Nanobody mutants against the phosphatase PhoE

This site on PhoE, a broad specificity phosphatase from Rhodobacterales, posed a problem of mixed chemistry. Its helices and loops set nonpolar side chains among charged and amide groups, so a binder had to cover greasy patches without stranding polar atoms away from water.

Target sequence: MRVFYLSHPQIALDRQVPVPRWGLNHQGRLRLEAALSMSWHRKITRIVSSTESKAMETAAHFAEAKSLPLTAFPELHENDRSATGFLPPEEFEAVADAFFAHPDKSIRGWEPARRAQARVIAAVGQVLDGHETGDVLICGHGGVGTLLMLSLAGKPISRDADQPAGGGNLFAFDPESRALLFGWTPLEEMPPL

Starting nanobody (VHH): EVQLVESGGGVVQPGGSLRLSCAASGFISKNDILSWVRQAPGKGPEWVSSIILRSGTTLYADSVKGRFTISRDNSKNTLYLQMNSLRPEDTALYYCAKEYKYQPGGFDYSSQGTLVTVSS

In silico complex, binder last:
Amino acid sequence: MRVFYLSHPQIALDRQVPVPRWGLNHQGRLRLEAALSMSWHRKITRIVSSTESKAMETAAHFAEAKSLPLTAFPELHENDRSATGFLPPEEFEAVADAFFAHPDKSIRGWEPARRAQARVIAAVGQVLDGHETGDVLICGHGGVGTLLMLSLAGKPISRDADQPAGGGNLFAFDPESRALLFGWTPLEEMPPL
Amino acid sequence: EVQLVESGGGVVQPGGSLRLSCAASGFISKNDILSWVRQAPGKGPEWVSSIILRSGTTLYADSVKGRFTISRDNSKNTLYLQMNSLRPEDTALYYCAKEYKYQPGGFDYSSQGTLVTVSS
């Protein structure tokens, strides 16, 4: 039994819409469509996501193809960045660097990285409560996903472990031991499992 | 920092072909995605094509699929866009870009781009 954590792929940025309501763009959807033909997800029996539109849309691609229900968990949401709203790309990357570098501090009013890590760990615990059989797919986000992955690996918070570009990356862990099986891997590099 | 410089644009007739180049200087990781984005006069940016460097996977917008080919020459650190069967609606300023890690779908448009004009 494995738990796969999948970050949403590319999104449609729309400054007139709150960030949690941003959906996938065409490139992101194409990547998910291609992933449906792969074998790594053949044993998935349960699909969950955060309540953010991009994560729910990502999960829905798999849930619809497999005729599985989709359950959403609010506490799986991305690091809360609402204090800054939209930032220009260079400024966003600088704030993200500081967020990972100072995990106990609120950078520009963002949720501190250590708090976000604790939140997502607890949320995953709630997802896995009840001892499921088969593989579980959790669709979420790159920021909190990296924090979760680092915790599973027993490593300190660092941006060096950040996901590859584009989103649509996954890692896997053993739900009982909480041991990381493999780290961030783009959908396109997933081998048969 | 990575700097990207486009070239190869020009004026062609409908049905013609062009090959765009994007020379990269600086470090590009195998974890990066490189893309072509275009902007027609009076319109917003439109994603055209991407290559996921780690796997070599290529992706295309529906409007260009089957006509355009993205490729990379690893030895020259150069990205290409082969454009065949060009149409007037392909007229645009073409940019190559590296995707931001923390904001999937976001691109850096710091370059000047290369102009492609398709007209009879």

All structures and binding effects described here were computed, not measured. Residues are numbered sequentially along each chain, not by an antibody scheme. Every mutation was in the binder, and each mutant was made from and compared with the working design, the best one up to that point.

Y102G removed a tyrosine that hydrogen-bonded to target R81 and lay against F92, A96, F100, G143 and D162. Predicted binding was stronger, and the mutant became the working design. The backbone of G102 hydrogen-bonded to target E93, while binder K101 came near the like charge of target R159. Glycine may have let the loop settle in a way that outweighed the lost packing.

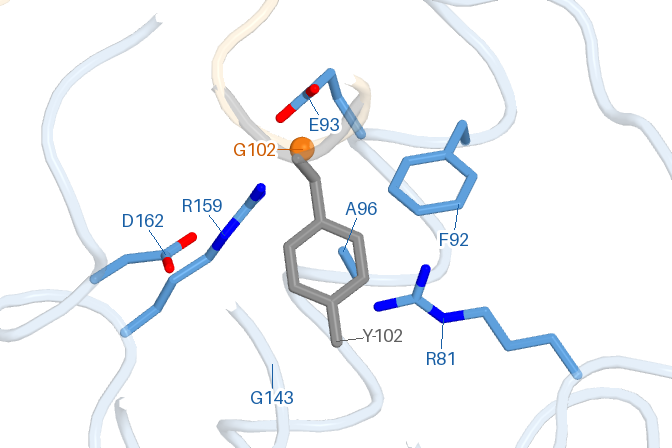
Y102G, with the old side chain gray, the new residue orange, and target residues including R81, F92 and E93 blue. These views use one predicted model apiece and draw its polar contacts as dashes; the text counts only contacts that most of the models share.

K101I replaced the lysine that rested on target A165 near R159. Predicted binding was far weaker, and no reliable bound arrangement emerged. Relieving the nearby like charge did not help, perhaps because the lysine's charge and flexibility suited a neighborhood that also held the target's acidic E93 and D162.

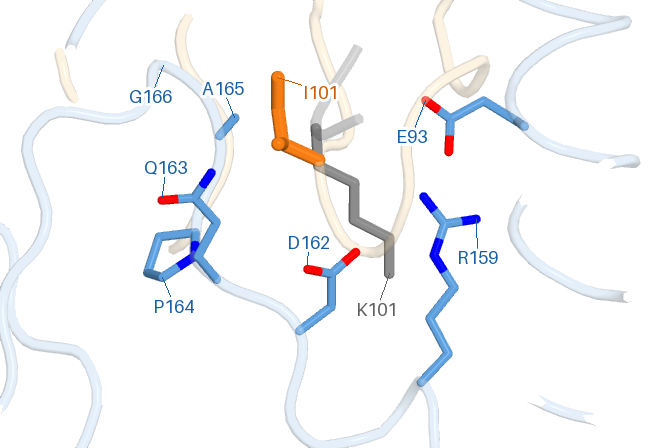
K101I laid onto the earlier pose, with target E93, R159, D162 and A165.

R54W exchanged an arginine that lay against target P186 and formed a salt bridge with E189. The mutation was expected to reduce affinity and was dropped. Tryptophan still touched both residues but could not pair with the charge, a likely cause of the decline. Binder W47 also lost its hydrogen bond to target Q27.

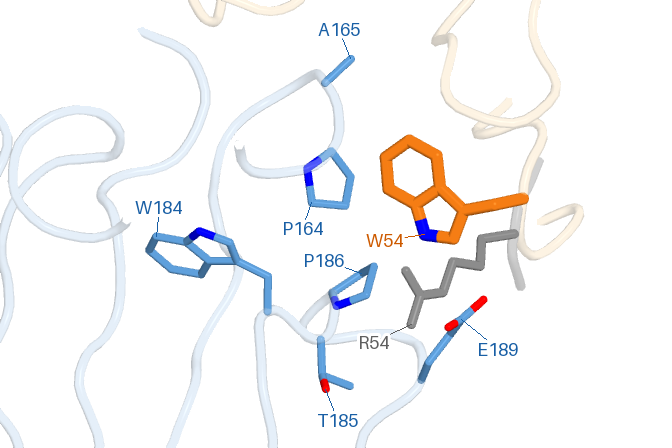
R54W beside target W184, P186 and E189.

R54E/P104L reversed that arginine's charge and replaced a proline that nestled against target H8, Q10, G166 and G167, its backbone hydrogen-bonded to that of I11. The pair was predicted to weaken binding greatly, leaving the binder's placement uncertain. Repulsion from target E189 or the loss of proline's rigid shape could each have been responsible.

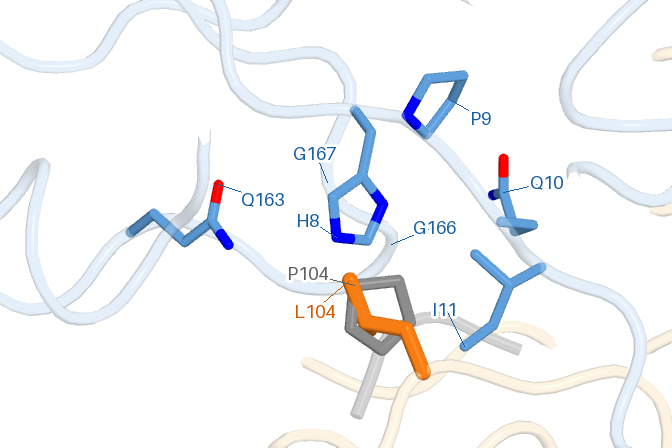
P104L among target H8, Q10, I11 and G166.

E99S/K101Q neutralized both the glutamate that hydrogen-bonded to target Q10 and the lysine on target A165. Predicted binding was much weaker, with no dependable contacts to inspect. Serine may have been too short to reach Q10, and glutamine lacked lysine's charge, but the effects could not be separated.

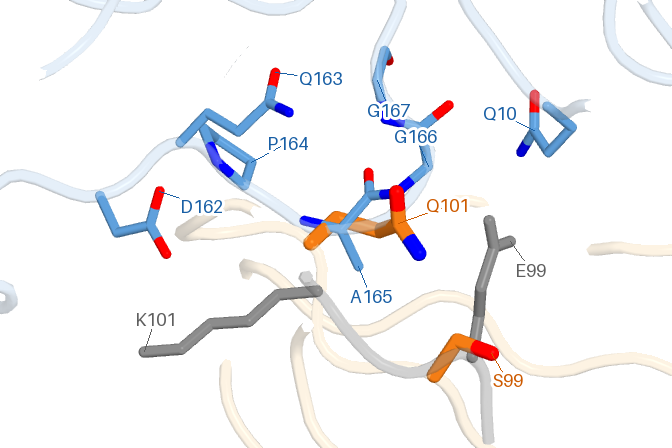
E99S/K101Q laid onto the earlier pose, with target Q10, D162 and A165.

R54K/K101A altered the arginine paired with target E189 and trimmed the lysine beside target A165. This was expected to reduce affinity sharply, and the complex could not be modelled with confidence. Position 54 stayed positive, so the earlier K101I result cast suspicion on the loss of K101, without clearing R54K.

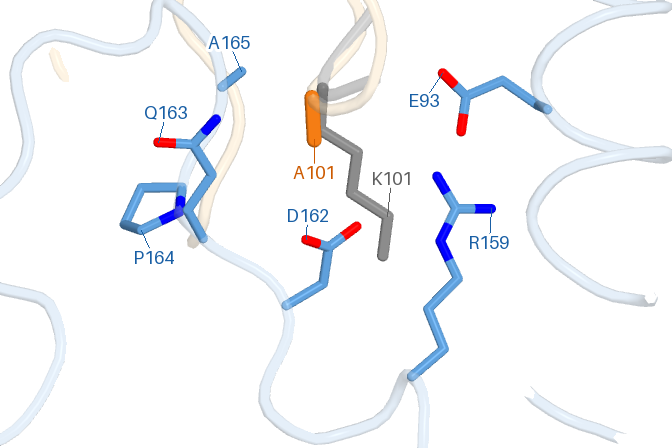
K101A near target E93, R159, D162 and A165.

L59I/E99A changed a leucine touching target R31 and the glutamate bonded to target Q10. Predicted binding was far weaker, and no clear binding mode was found. Alanine could not supply the side-chain hydrogen bond, a plausible cause, though isoleucine's different branching may also have fitted poorly against the target helix.

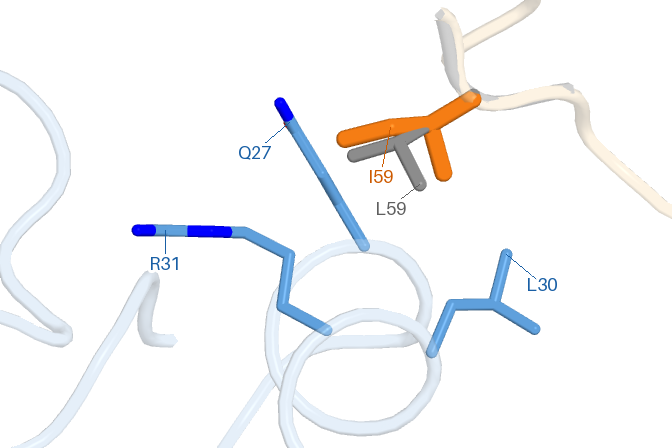
L59I laid onto the earlier pose, with target Q27, L30 and R31.

D32Y/I33T replaced an aspartate that grazed target A165 and an isoleucine that sat against it. The pair was predicted to weaken binding and was not kept. Y32 now leaned on A165, while T33 only brushed target A165 and Q27. The new aromatic contact may not have repaid the loss of nonpolar surface at position 33.

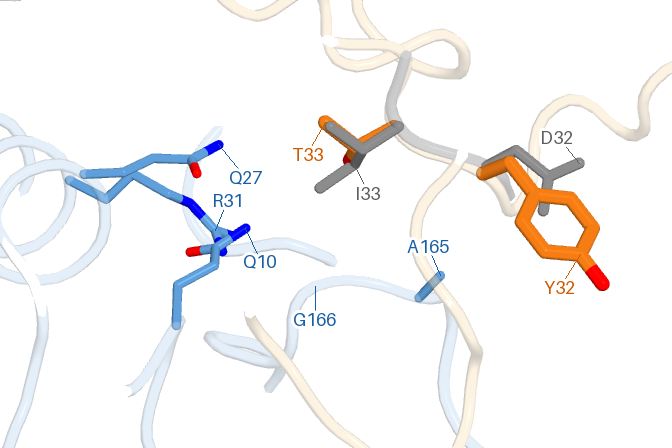
D32Y/I33T beside target Q27, A165 and G166.

Q103Y/G106L replaced a glutamine that touched target F92 and hydrogen-bonded to the L87 backbone, along with a glycine that scarcely reached target L13. The mutations were expected to enhance affinity, and both joined Y102G in the working design. Y103 lay against target I11, W22, F86 and F92, and L106 against target L13 and F86. Binder E99 gained a hydrogen bond to target Q27, while G102 lost its bond to target E93. Burial of the hydrophobic patch probably drove the gain, though neither mutation was tested alone.

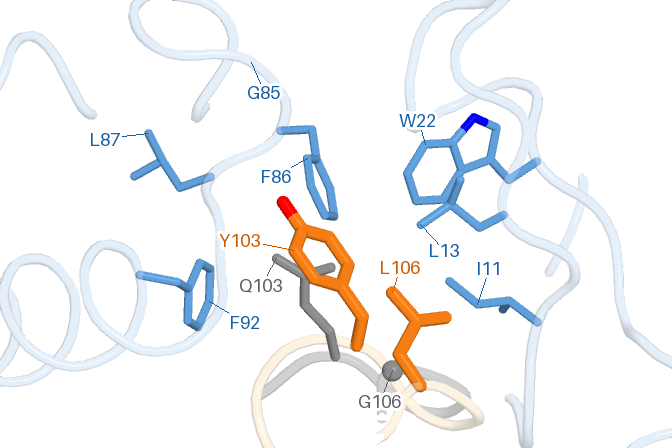
Q103Y/G106L among target I11, L13, W22, F86 and F92.

E99Q/K101E changed the glutamate now bonded to target Q10 and Q27, and a lysine in only glancing contact with target E93, D162, Q163 and A165. Predicted binding was much weaker, with no trustworthy pose. A negative charge at position 101 may have been repelled by E93 and D162, and neutralizing binder E99 could have added to the cost.

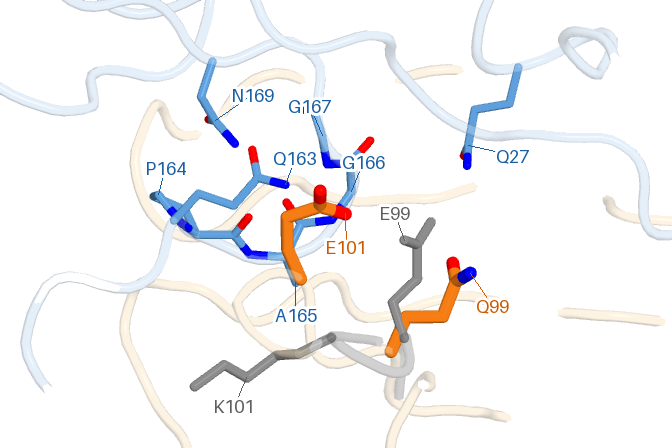
E99Q/K101E laid onto the earlier pose, with target Q27, Q163 and A165.

S55I/Y103I put isoleucines in place of the serine against target E188 and the tyrosine on the patch around target F86 and F92. A large reduction in affinity was expected, and the binder could not be placed reliably. Isoleucine may have lacked the ring's reach at position 103, or been too bulky and nonpolar beside E188.

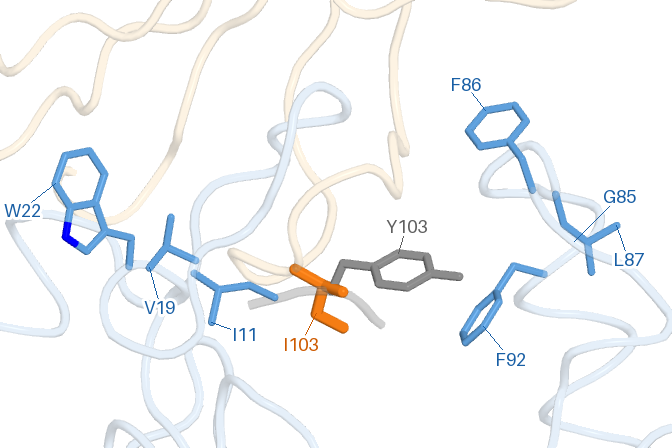
Y103I among target I11, W22, F86 and F92.

N31V/R54V replaced an asparagine that touched target P164 and shared a backbone hydrogen bond with A165, plus the arginine that engaged target P186, E189 and now the W184 backbone. The mutations were predicted to weaken binding severely, and the interface was left undefined. Valine could make neither of the arginine's polar interactions, which likely mattered, but the share due to N31V was unknown.

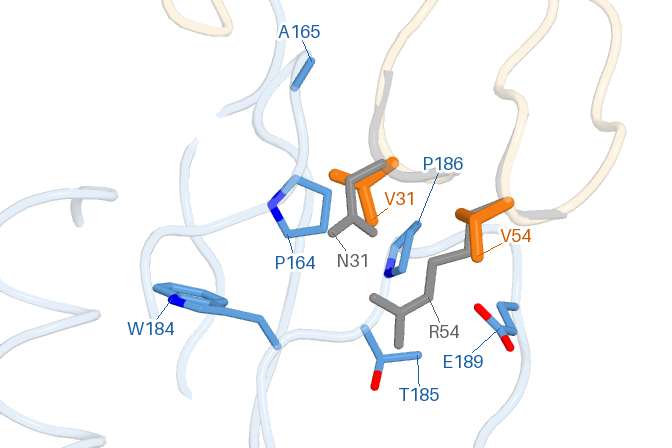
N31V/R54V laid onto the earlier pose, with target P164, A165, W184 and E189.

I33V/Y100A shortened the isoleucine on target A165 and a tyrosine that lay across target P89, F92 and E93, hydrogen-bonding to the P89 backbone. Predicted binding was far stronger, and both mutations entered the working design. V33 still touched A165, and A100 still touched E93. The backbones of binder K101 and G102 now hydrogen-bonded to target E93, and Y103 bonded to the target L87 backbone, although it left I11. Removing the ring may have let the loop seat better, but the credit belonged to the pair.

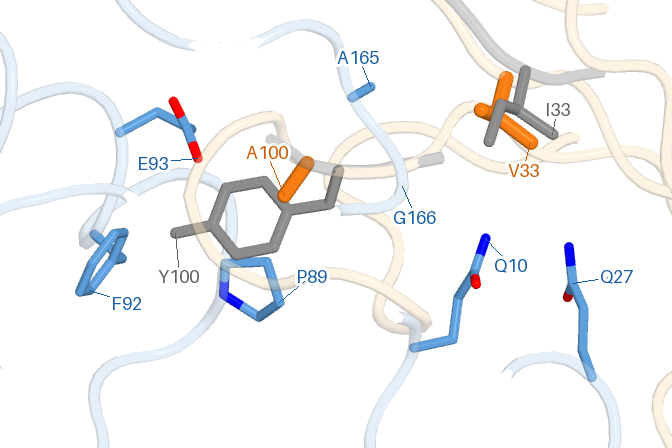
I33V/Y100A with target P89, F92, E93 and A165.

T57A trimmed a threonine that rested against target E188. Predicted binding was about the same, so the threonine stayed. Alanine kept that contact, suggesting that the hydroxyl contributed little.

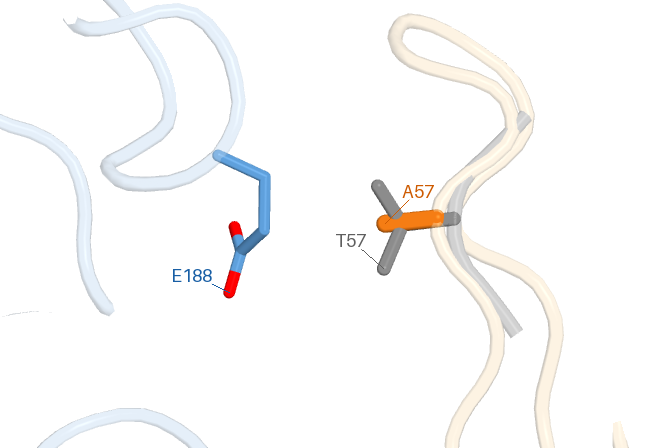
T57A beside target E188.

D32R/G105Y placed large side chains where an aspartate skimmed target A165 and a glycine lightly met target Q10, I11 and N25. This was expected to reduce affinity greatly, and no convincing complex resulted. Such faint original contacts did not explain the loss, though position 105 may have lacked room for a ring.

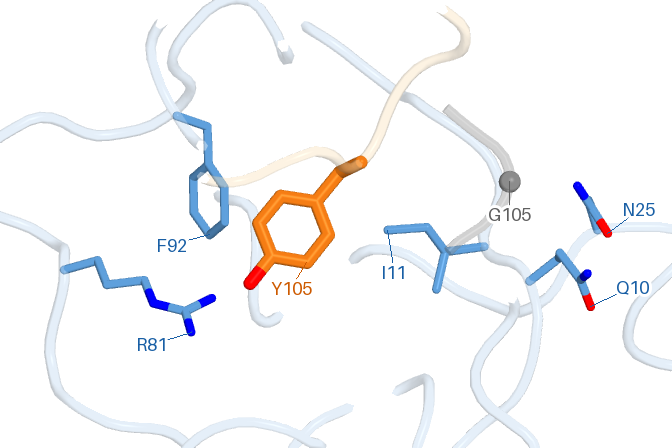
G105Y laid onto the earlier pose, with target Q10, I11 and N25.

K101R exchanged the lysine that now lay against target D162, its backbone bonded to target E93. Expected affinity was essentially unchanged, and lysine was retained. Arginine preserved those contacts and added hydrogen bonds to the backbones of target R159, D162 and Q163. Set beside the other substitutions here, this suggested that a long, positive side chain mattered more than extra bonds.

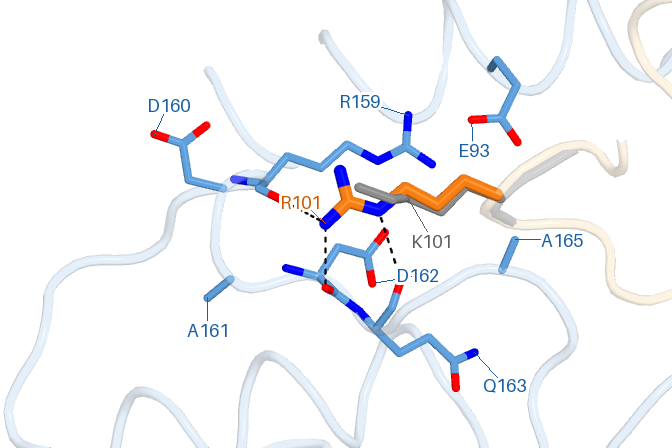
K101R among target E93, R159, D162 and Q163.

L106I moved the branch point of the leucine touching target L13 and P89. It left predicted binding about level and was not adopted. Isoleucine held on to L13 alone, and binder D108 lost contact with target P89 and E90. Either aliphatic side chain apparently covered L13 adequately.

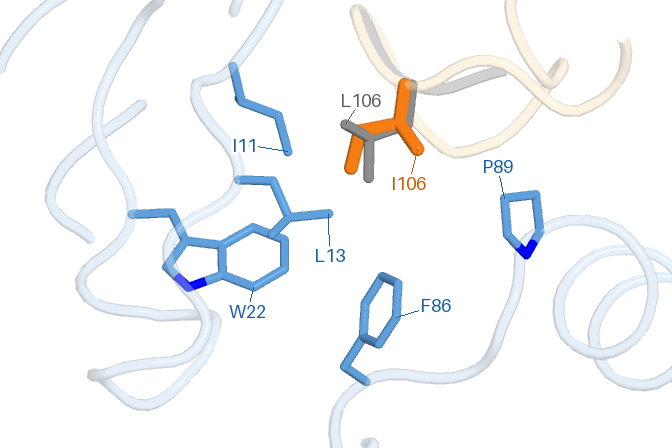
L106I near target L13, F86 and P89.

G102K/Y109W replaced the glycine whose backbone bonded to target E93 and a tyrosine resting on target E90. Predicted binding was far weaker. K102 kept the backbone bond, touched target F92 and formed a salt bridge with D162, but also approached the target's positive R81, while W109 found no stable partner. Repulsion, reduced loop freedom or the lost E90 contact may have outweighed the new salt bridge.

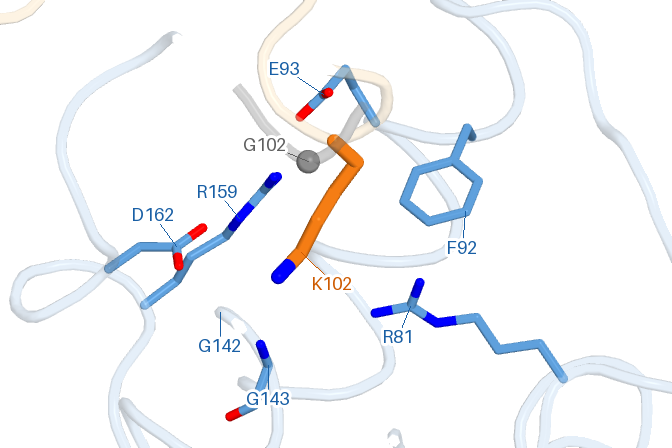
G102K among target R81, F92, E93 and D162.

The best design overall was I33V/Y100A/Y102G/Q103Y/G106L. Its predicted binding was far stronger than that of the starting nanobody, and its interface was modelled with confidence.

Final sequence: EVQLVESGGGVVQPGGSLRLSCAASGFISKNDVLSWVRQAPGKGPEWVSSIILRSGTTLYADSVKGRFTISRDNSKNTLYLQMNSLRPEDTALYYCAKEAKGYPGLFDYSSQGTLVTVSS

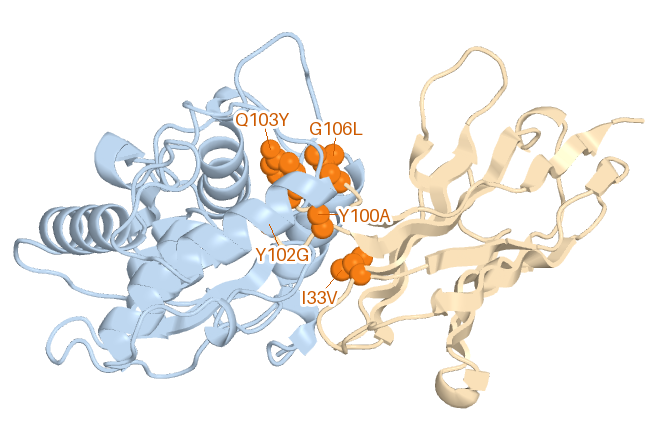
The whole final complex, with the target pale blue, the binder pale orange, and side chains that differ from the start as orange spheres.

The predictions favored an interface built around the binder loop from position 99 to 106. Small residues at 100 and 102 went with backbone hydrogen bonds to target E93, and position 101 called for lysine or arginine beside target D162. Tyrosine at 103 and leucine or isoleucine at 106 covered the nonpolar surface around target L13, F86 and F92. Outside that loop, the favored choices were arginine at 54, paired with target E189, and a compact nonpolar residue at 33 against target A165. Binder W47 and S50, never mutated, supplied hydrogen bonds to target Q27.

The clearest things to avoid, by these predictions, were losing the positive side chain at binder position 54 or 101 and placing bulk at 102. Keeping E99 and P104 against target Q10, and glycine at 105, also looked prudent, although those positions were changed only alongside others.